# Shaping a nanobody against a PemK/MazF family toxin

The target is a PemK/MazF family toxin from a type II toxin-antitoxin system in the PVC group of bacteria.

Target sequence: MPRANPGEVWIVDLGLAAKVRPCLILGDYPKDDELALVIIVPHTTAVRNNRWEVSIPKTFLKTGVFHLQQLQAVPVVRLQRRIGELTEEELRLVRSKLSELLHLAPPAT

Starting nanobody: QVQLQESGGGLVQAGGSLRLSCVASGRLDSDNSWVWFRQAPGKERKFVAAILFGRPYYAESVKGRFTISRDNAKNTVHLQMNSLKPEDTAVYYCHSDNDYNLDDYWGKGTQVTVSS

Backbone model:
Amino acid sequence: MPRANPGEVWIVDLGLAAKVRPCLILGDYPKDDELALVIIVPHTTAVRNNRWEVSIPKTFLKTGVFHLQQLQAVPVVRLQRRIGELTEEELRLVRSKLSELLHLAPPAT
Amino acid sequence: QVQLQESGGGLVQAGGSLRLSCVASGRLDSDNSWVWFRQAPGKERKFVAAILFGRPYYAESVKGRFTISRDNAKNTVHLQMNSLKPEDTAVYYCHSDNDYNLDDYWGKGTQVTVSS
């Protein structure tokens, strides 16, 4: 059973509404004593150009964005196939925007 | 209103083959995703195979045995199922959707039964 690692992009069965989409893996694969969940962000081609959409062009993805507001946990059994990965620089960009979204650094307002 | 209709299910012995078809009653966007799911009695629905933007993807349990395809008319998808196992026994559902709206379409399902 291949394990998904942070920075990889996998085809995921998102469950509700039966959408199957490329998703960026953001969290560690769970250990045996943890919940069997992995944290992901889906990719979408429906671009709205808001601040929470991150464009990372890849040959294995259709033109579109990772939609950070759709950050979610999915059961590991919903991961279907690895289709590629982000570079370290690209993953750092996503993580920076996620830190902003989640207020992990205090806002300056 | 678009409706999806599956066909091609039936009873087959282990090691055999079936070809499922899913026909849309009307025109769907060329960028629609097509997905086959299956559901065994008392179990949750599971992903089997998909076409996303012209590229096929498979659940690990069926990779190398099943082939999903879309014909040139874009109204029909197929699932060629080879080397069938009893574990493949389920109702198979066809589904289609896209990123631009909330509408999605389901078929009524077709039974596949694989005897040992």

The site spans several strands and their neighbouring loops. The target offers nonpolar surface at I11, A18, V20, P22, F60, L61 and I83, positive charges at K19, R21, K62 and R81, and hydroxyls at T44 and T45.

Numbering runs sequentially along each chain and follows no antibody scheme. All structures and outcomes here come from computation rather than measurement. Each step is compared with the baseline, the best design up to that point.

## Step 1: S33N and Y100K

The predicted outcome of S33N with Y100K is improved engagement of the target. In CDR1, S33 hydrogen-bonds to target R21, which asparagine only grazes. In CDR3, K100 keeps the tyrosine's packing against target A46 but loses its bond to the T45 backbone.

Nearby, binder D99 gains a salt bridge to target K19 and a hydrogen bond to T44. Other contacts disappear, including binder E44's salt bridge to target R78, so the benefit may lie in how the loops resettle. Both substitutions carry forward.

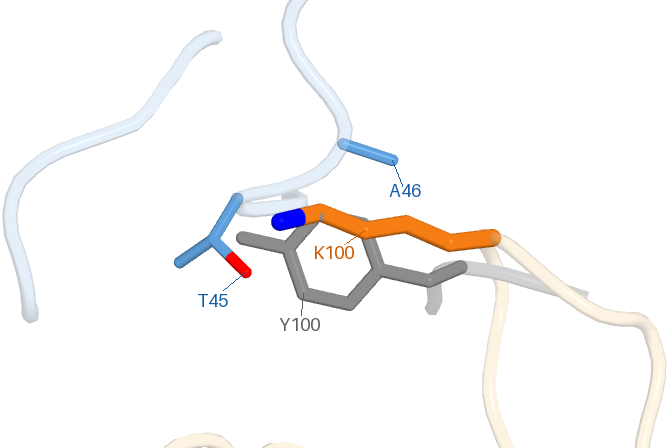
Y100K beside target T45 and A46, with the old side chain gray, the new one orange and target residues blue. These views use one predicted model apiece and draw its polar contacts as dashes; only those that persist from model to model count as bonds in the text.

## Step 2: F53H, Y58S and D99E

One would expect the F53H, Y58S, D99E variant to bind more tightly than the baseline. In CDR2, H53 still lies against target T45 and K62 but leaves R21, while position 58 stays at the fringe of target R81.

E99 gives up the aspartate's salt bridges to target K19 and R21, rests against R21, keeps the T44 hydrogen bond and bonds to both the side chain and backbone of T45. Its extra methylene plausibly helps it reach the threonines, though its contribution is not isolated. All three are kept.

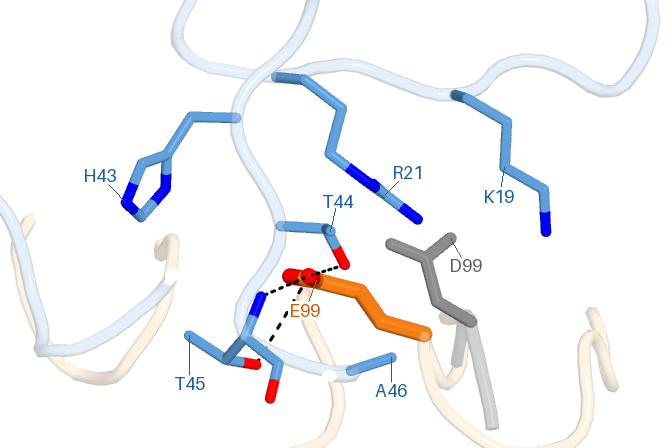
D99E among target K19, R21, T44 and T45.

## Step 3: L52S and R55L

Swap in L52S and R55L, and the nanobody is predicted to end up a much weaker binder. In CDR2, L52 covers target I11, V20, R21 and P22, whereas serine offers only a hydrogen bond to the V20 backbone. L55 still touches target F60 but cannot make arginine's bonds to the T59 and F60 backbone. Lost nonpolar packing at 52 is a plausible cost, but the two effects cannot be separated. The baseline stands.

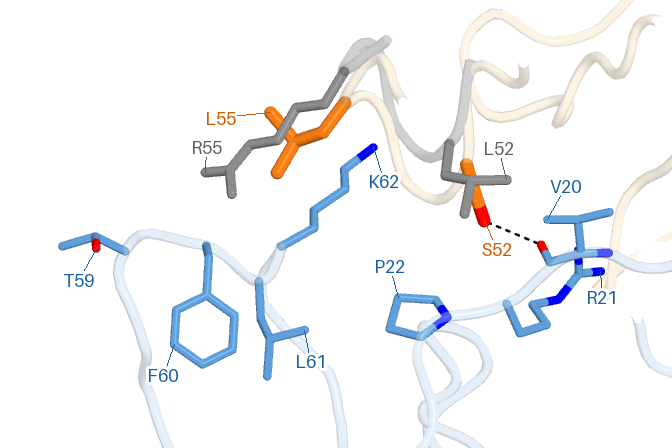
L52S and R55L with target V20, R21, P22, T59 and F60.

## Step 4: A59Q, K100V and L102Q

In this binder, A59Q, K100V and L102Q sharply reduce predicted binding. The variant has no reliable placement on the target. The original contacts are modest: binder A59 brushes target Q80, K100 rests on target A46, and L102 skims target K19. They do not explain so large a loss, and the set is dropped.

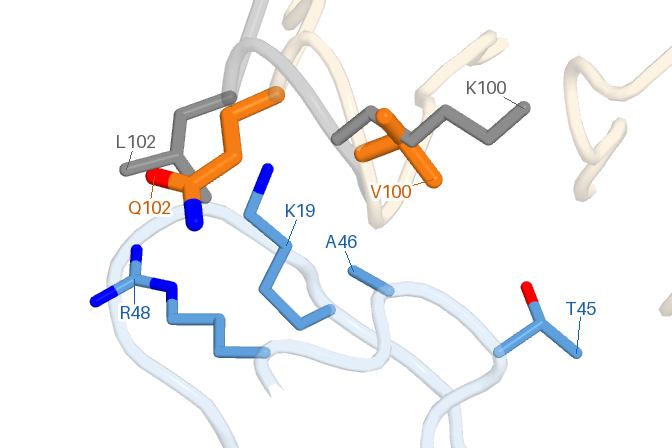
L102Q and K100V overlaid on the baseline pose, near target K19, T45 and A46.

## Step 5: R55W, E99Y and L102Q

Here's the takeaway for R55W, E99Y and L102Q: modelled binding deteriorates badly. W55 leans on target L61 and K62 without arginine's backbone bonds, and Q102 makes no lasting contact. Y99 lies against target A46, abandoning the hydrogen bonds to T44 and T45. A bulky ring probably suits that polar spot poorly, though it need not account for the whole loss. None is kept.

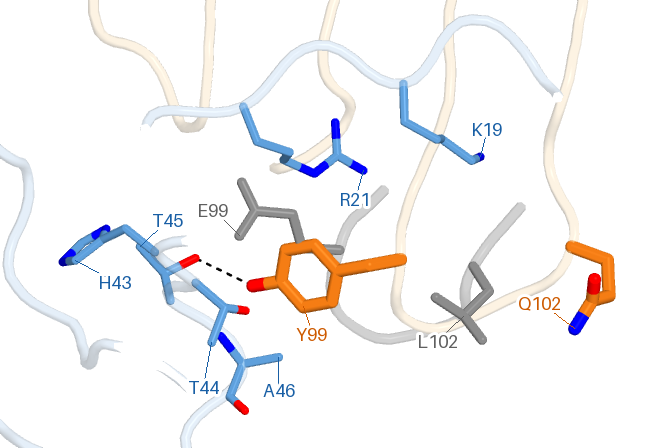
E99Y and L102Q with target K19, R21, T44, T45 and A46.

## Step 6: S30D, S58Y and K100Y

The computed outcome of S30D, S58Y and K100Y is a large loss of engagement. No dependable pose emerges. In the baseline, S30 has no stable contact, S58 grazes target R81 and K100 meets target A46. Both tyrosines were accommodated in the starting design, so either the changed context or the new aspartate may matter. The baseline is unchanged.

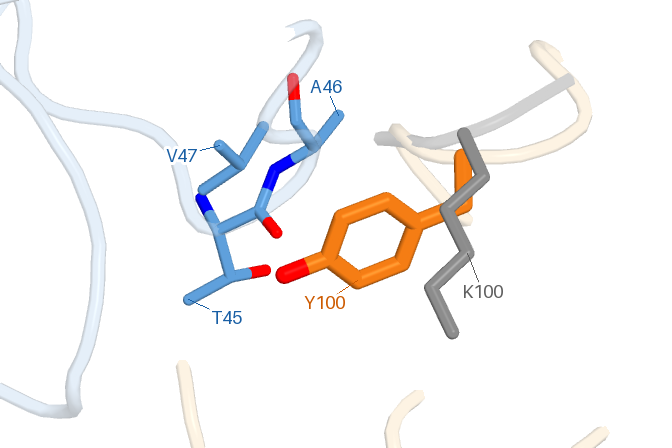
K100Y overlaid on the baseline pose, beside target T45, A46 and V47.

## Step 7: L102G and D104N

One would expect tighter binding from the L102G, D104N variant than from the baseline. Both original CDR3 residues just reach target K19, and neither replacement holds a contact, so the interface offers no direct explanation. Glycine might let the loop adopt a more comfortable backbone shape, but that is conjecture. Both carry forward.

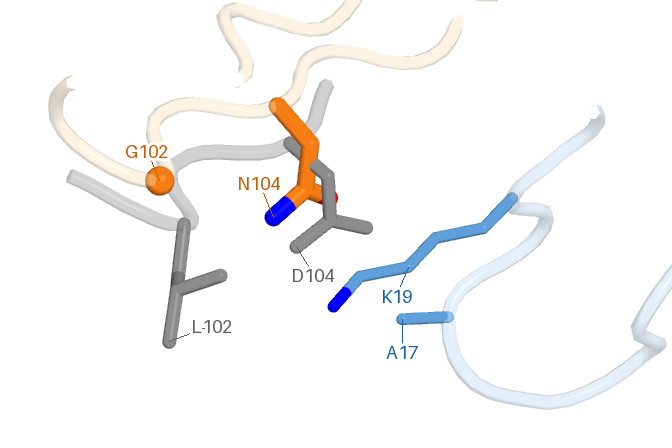
D104N and L102G near target A17 and K19.

## Step 8: N33R, R55G and Y57Q

Swap in N33R, R55G and Y57Q, and the modelled binder ends up far weaker. It cannot be placed with confidence, so we can only reason from the baseline. R33 would bring positive charge toward target R21, G55 removes a side chain that meets target T59, F60 and L61, and Q57 removes the ring lying on target I11 and I83. All are discarded.

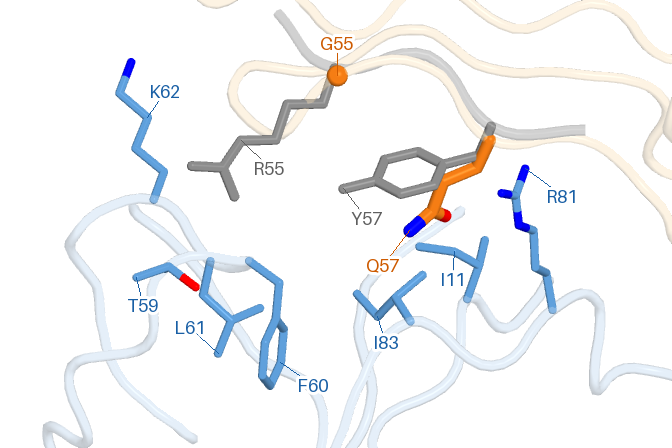
Y57Q and R55G overlaid on the baseline pose, with target I11, T59, F60, L61 and I83.

## Step 9: D31W, A59H and E99Q

Together, D31W, A59H and E99Q greatly reduce expected binding. The variant's pose is uncertain. In the baseline, D31 forms a salt bridge with target K62, E99 now forms one with target R21, and A59 lightly touches target Q80. Removing two acids that face a basic surface is a likely cost, and the set is not retained.

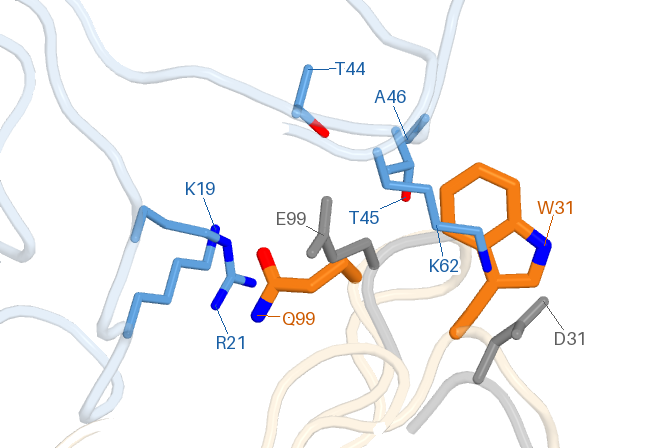
E99Q and D31W overlaid on the baseline pose, with target R21, T44, T45 and K62.

## Step 10: S58G and D97P

The takeaway for S58G with D97P is that predicted binding falls steeply. No convincing complex forms in the model. S58 has little contact with target R81 to lose, but D97 pairs with target R21. Proline removes that charge and restricts the CDR3 backbone, either of which could hurt. Neither substitution is kept.

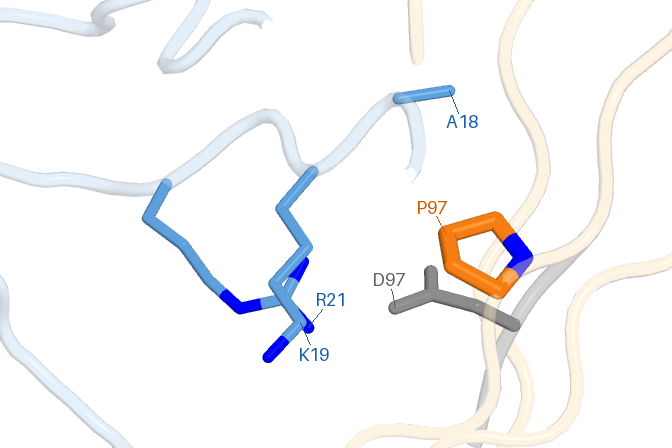
D97P overlaid on the baseline pose, near target A18, K19 and R21.

## Step 11: L52F, Y57R and S58T

For L52F, Y57R and S58T, the predicted outcome is a heavy loss. The new contacts cannot be read reliably. Phenylalanine may crowd the space L52 fills against target I11, V20, R21 and P22. R57 would put a charge over target I11 and I83, while T58 adds a branch near target R81. The baseline stays.

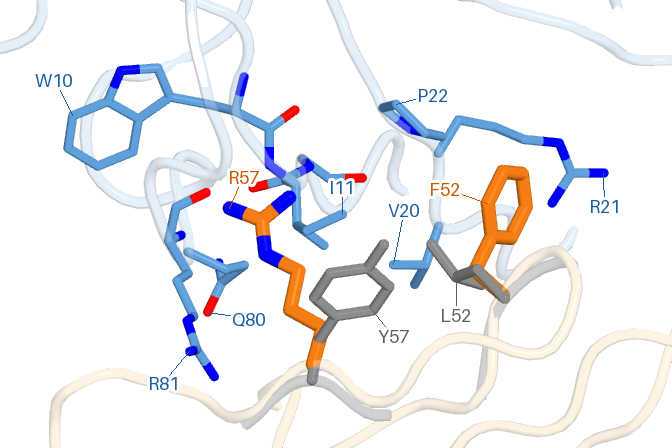
L52F and Y57R overlaid on the baseline pose, with target I11, V20, R21, P22 and R81.

## Step 12: Y57R, H95I and K100Q

One would expect the Y57R, H95I, K100Q variant to bind far more weakly than the baseline. Again the pose is unresolved. The substitutions remove Y57's ring from target I11 and I83 and H95's from target A18, while K100 by now only skims target T45 and A46. The recurrence of Y57R casts suspicion on it, though it is never tested alone. Nothing carries forward.

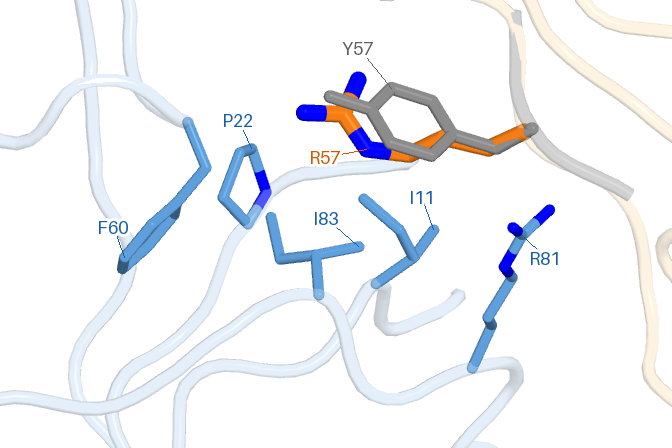
Y57R overlaid on the baseline pose, near target I11, R81 and I83.

## Step 13: L28I, S30D and H53E

Swap in L28I, S30D and H53E, and the nanobody is predicted to bind much like the baseline. Neither CDR1 position engages the target steadily, before or after. E53 keeps the packing against target T45 and K62, adds P22, and hydrogen-bonds to H43 and the K62 backbone.

Binder E99 gains a salt bridge to target K19, but both it and binder R55 lose a bond to the target backbone. The gains and losses appear to cancel, and the baseline is retained.

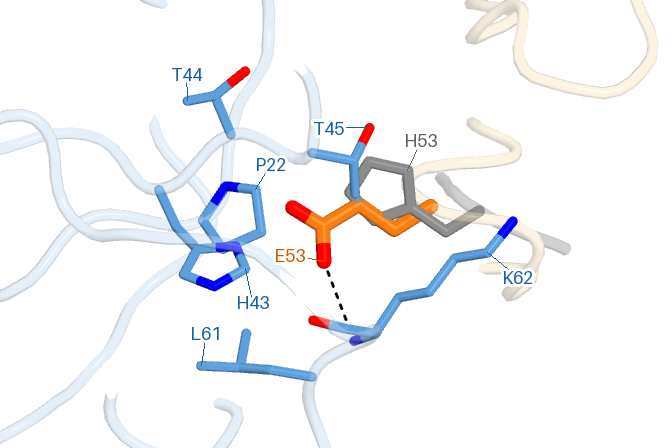
H53E among target P22, H43, T45 and K62.

## Step 14: R55V and D97Q

In this binder, R55V with D97Q strongly reduces computed binding. V55 loses hold of the target's T59 to L61 stretch. Q97 hydrogen-bonds to target R21 and the A17 backbone, but the salt bridge is gone. Valine may be too short, and a neutral amide may be a poor substitute for the acid. Both are set aside.

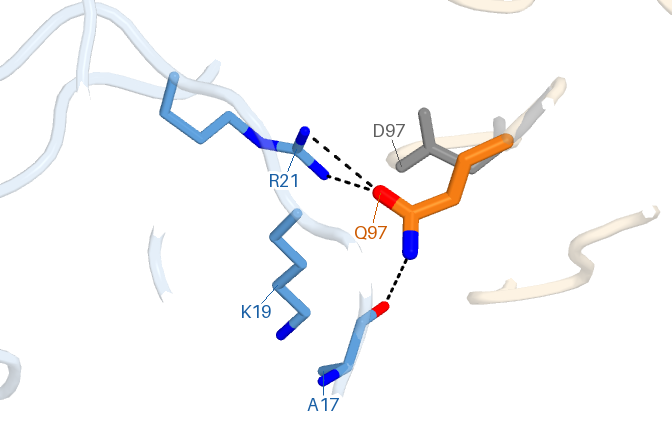
D97Q with target A17, K19 and R21.

## Step 15: L52I, R55S and E99L

Here's the takeaway for L52I, R55S and E99L: expected binding deteriorates severely. There is no trustworthy pose to inspect. Leucine cannot reproduce E99's polar bonds to target R21, T44 and T45. S55 may fall short of target F60 and L61, and I52 changes the shape presented to target V20 and P22. None is adopted.

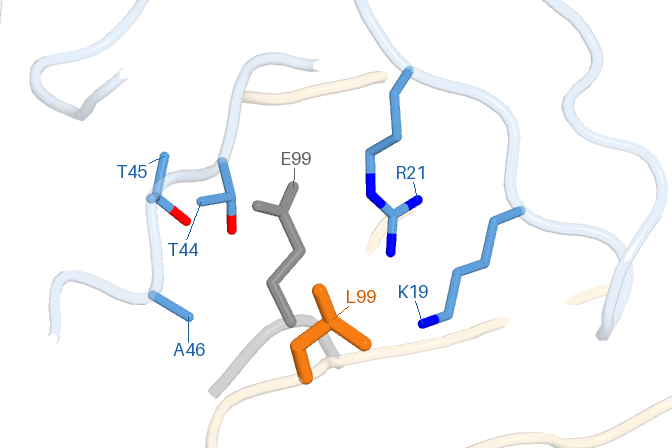
E99L overlaid on the baseline pose, beside target R21, T44 and T45.

## Step 16: N33L, R55L and Y57H

The predicted outcome of N33L, R55L and Y57H is an improvement. L33 packs against target R21, which asparagine scarcely reached. L55 gives up the backbone bonds and the contact with target F60 but stays on L61, and H57 preserves a ring over target I11 and I83.

Binder S58 gains a hydrogen bond to target R81 and E99 settles against target T44 and T45, while L52 retains only target P22. R55L also appears in step 3, so arginine is evidently dispensable in this context, and L52S becomes the likelier cause of that earlier loss. All three substitutions are kept.

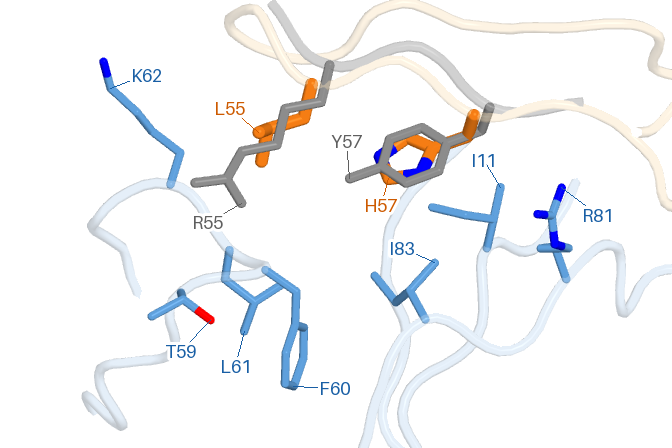
R55L and Y57H with target I11, F60, L61, R81 and I83.

## The resulting design

The step 16 variant is the best overall, with a confidently modelled interface and far better predicted binding than the start. It carries S33L, F53H, R55L, Y57H, Y58S, D99E, Y100K, L102G and D104N.

Final sequence: QVQLQESGGGLVQAGGSLRLSCVASGRLDSDNLWVWFRQAPGKERKFVAAILHGLPHSAESVKGRFTISRDNAKNTVHLQMNSLKPEDTAVYYCHSDNEKNGDNYWGKGTQVTVSS

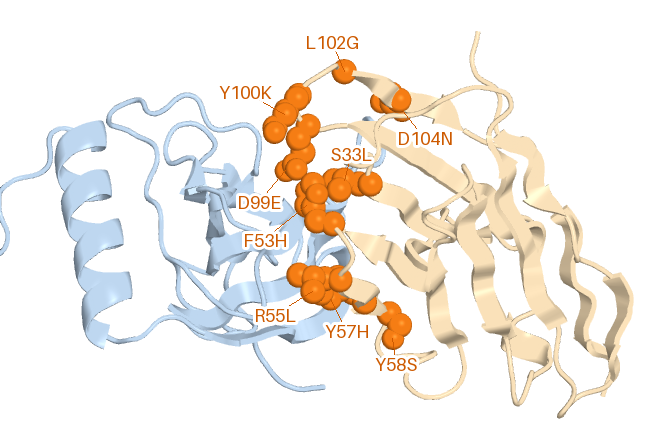
The final complex, with the target pale blue, the binder pale orange and side chains that differ from the start as orange spheres.

## What this target wants

The predictions favor acids in CDR3 facing target R21: aspartate at binder 97, and glutamate at 99, where it also bonds to target T44 and T45. Around them they favor moderately sized packing groups, with leucines at 33, 52 and 55 meeting target R21, P22 and L61, and a tyrosine or histidine ring at 57 over target I11 and I83. Binder position 53 appears to accept histidine or glutamate, serine at 58 can bond to target R81, and lysine at 100 rests on target A46. Binder V35, F37, F47, H95 and W106 cover target A18 and V20 in both the starting and final models, though only H95 is ever varied.

The predictions disfavor variants that neutralize 97 or 99, replace the ring at 57 with arginine or glutamine, exchange L52, or cut 55 down to valine or smaller. Because every step combines substitutions, these preferences are inferences from recurring patterns.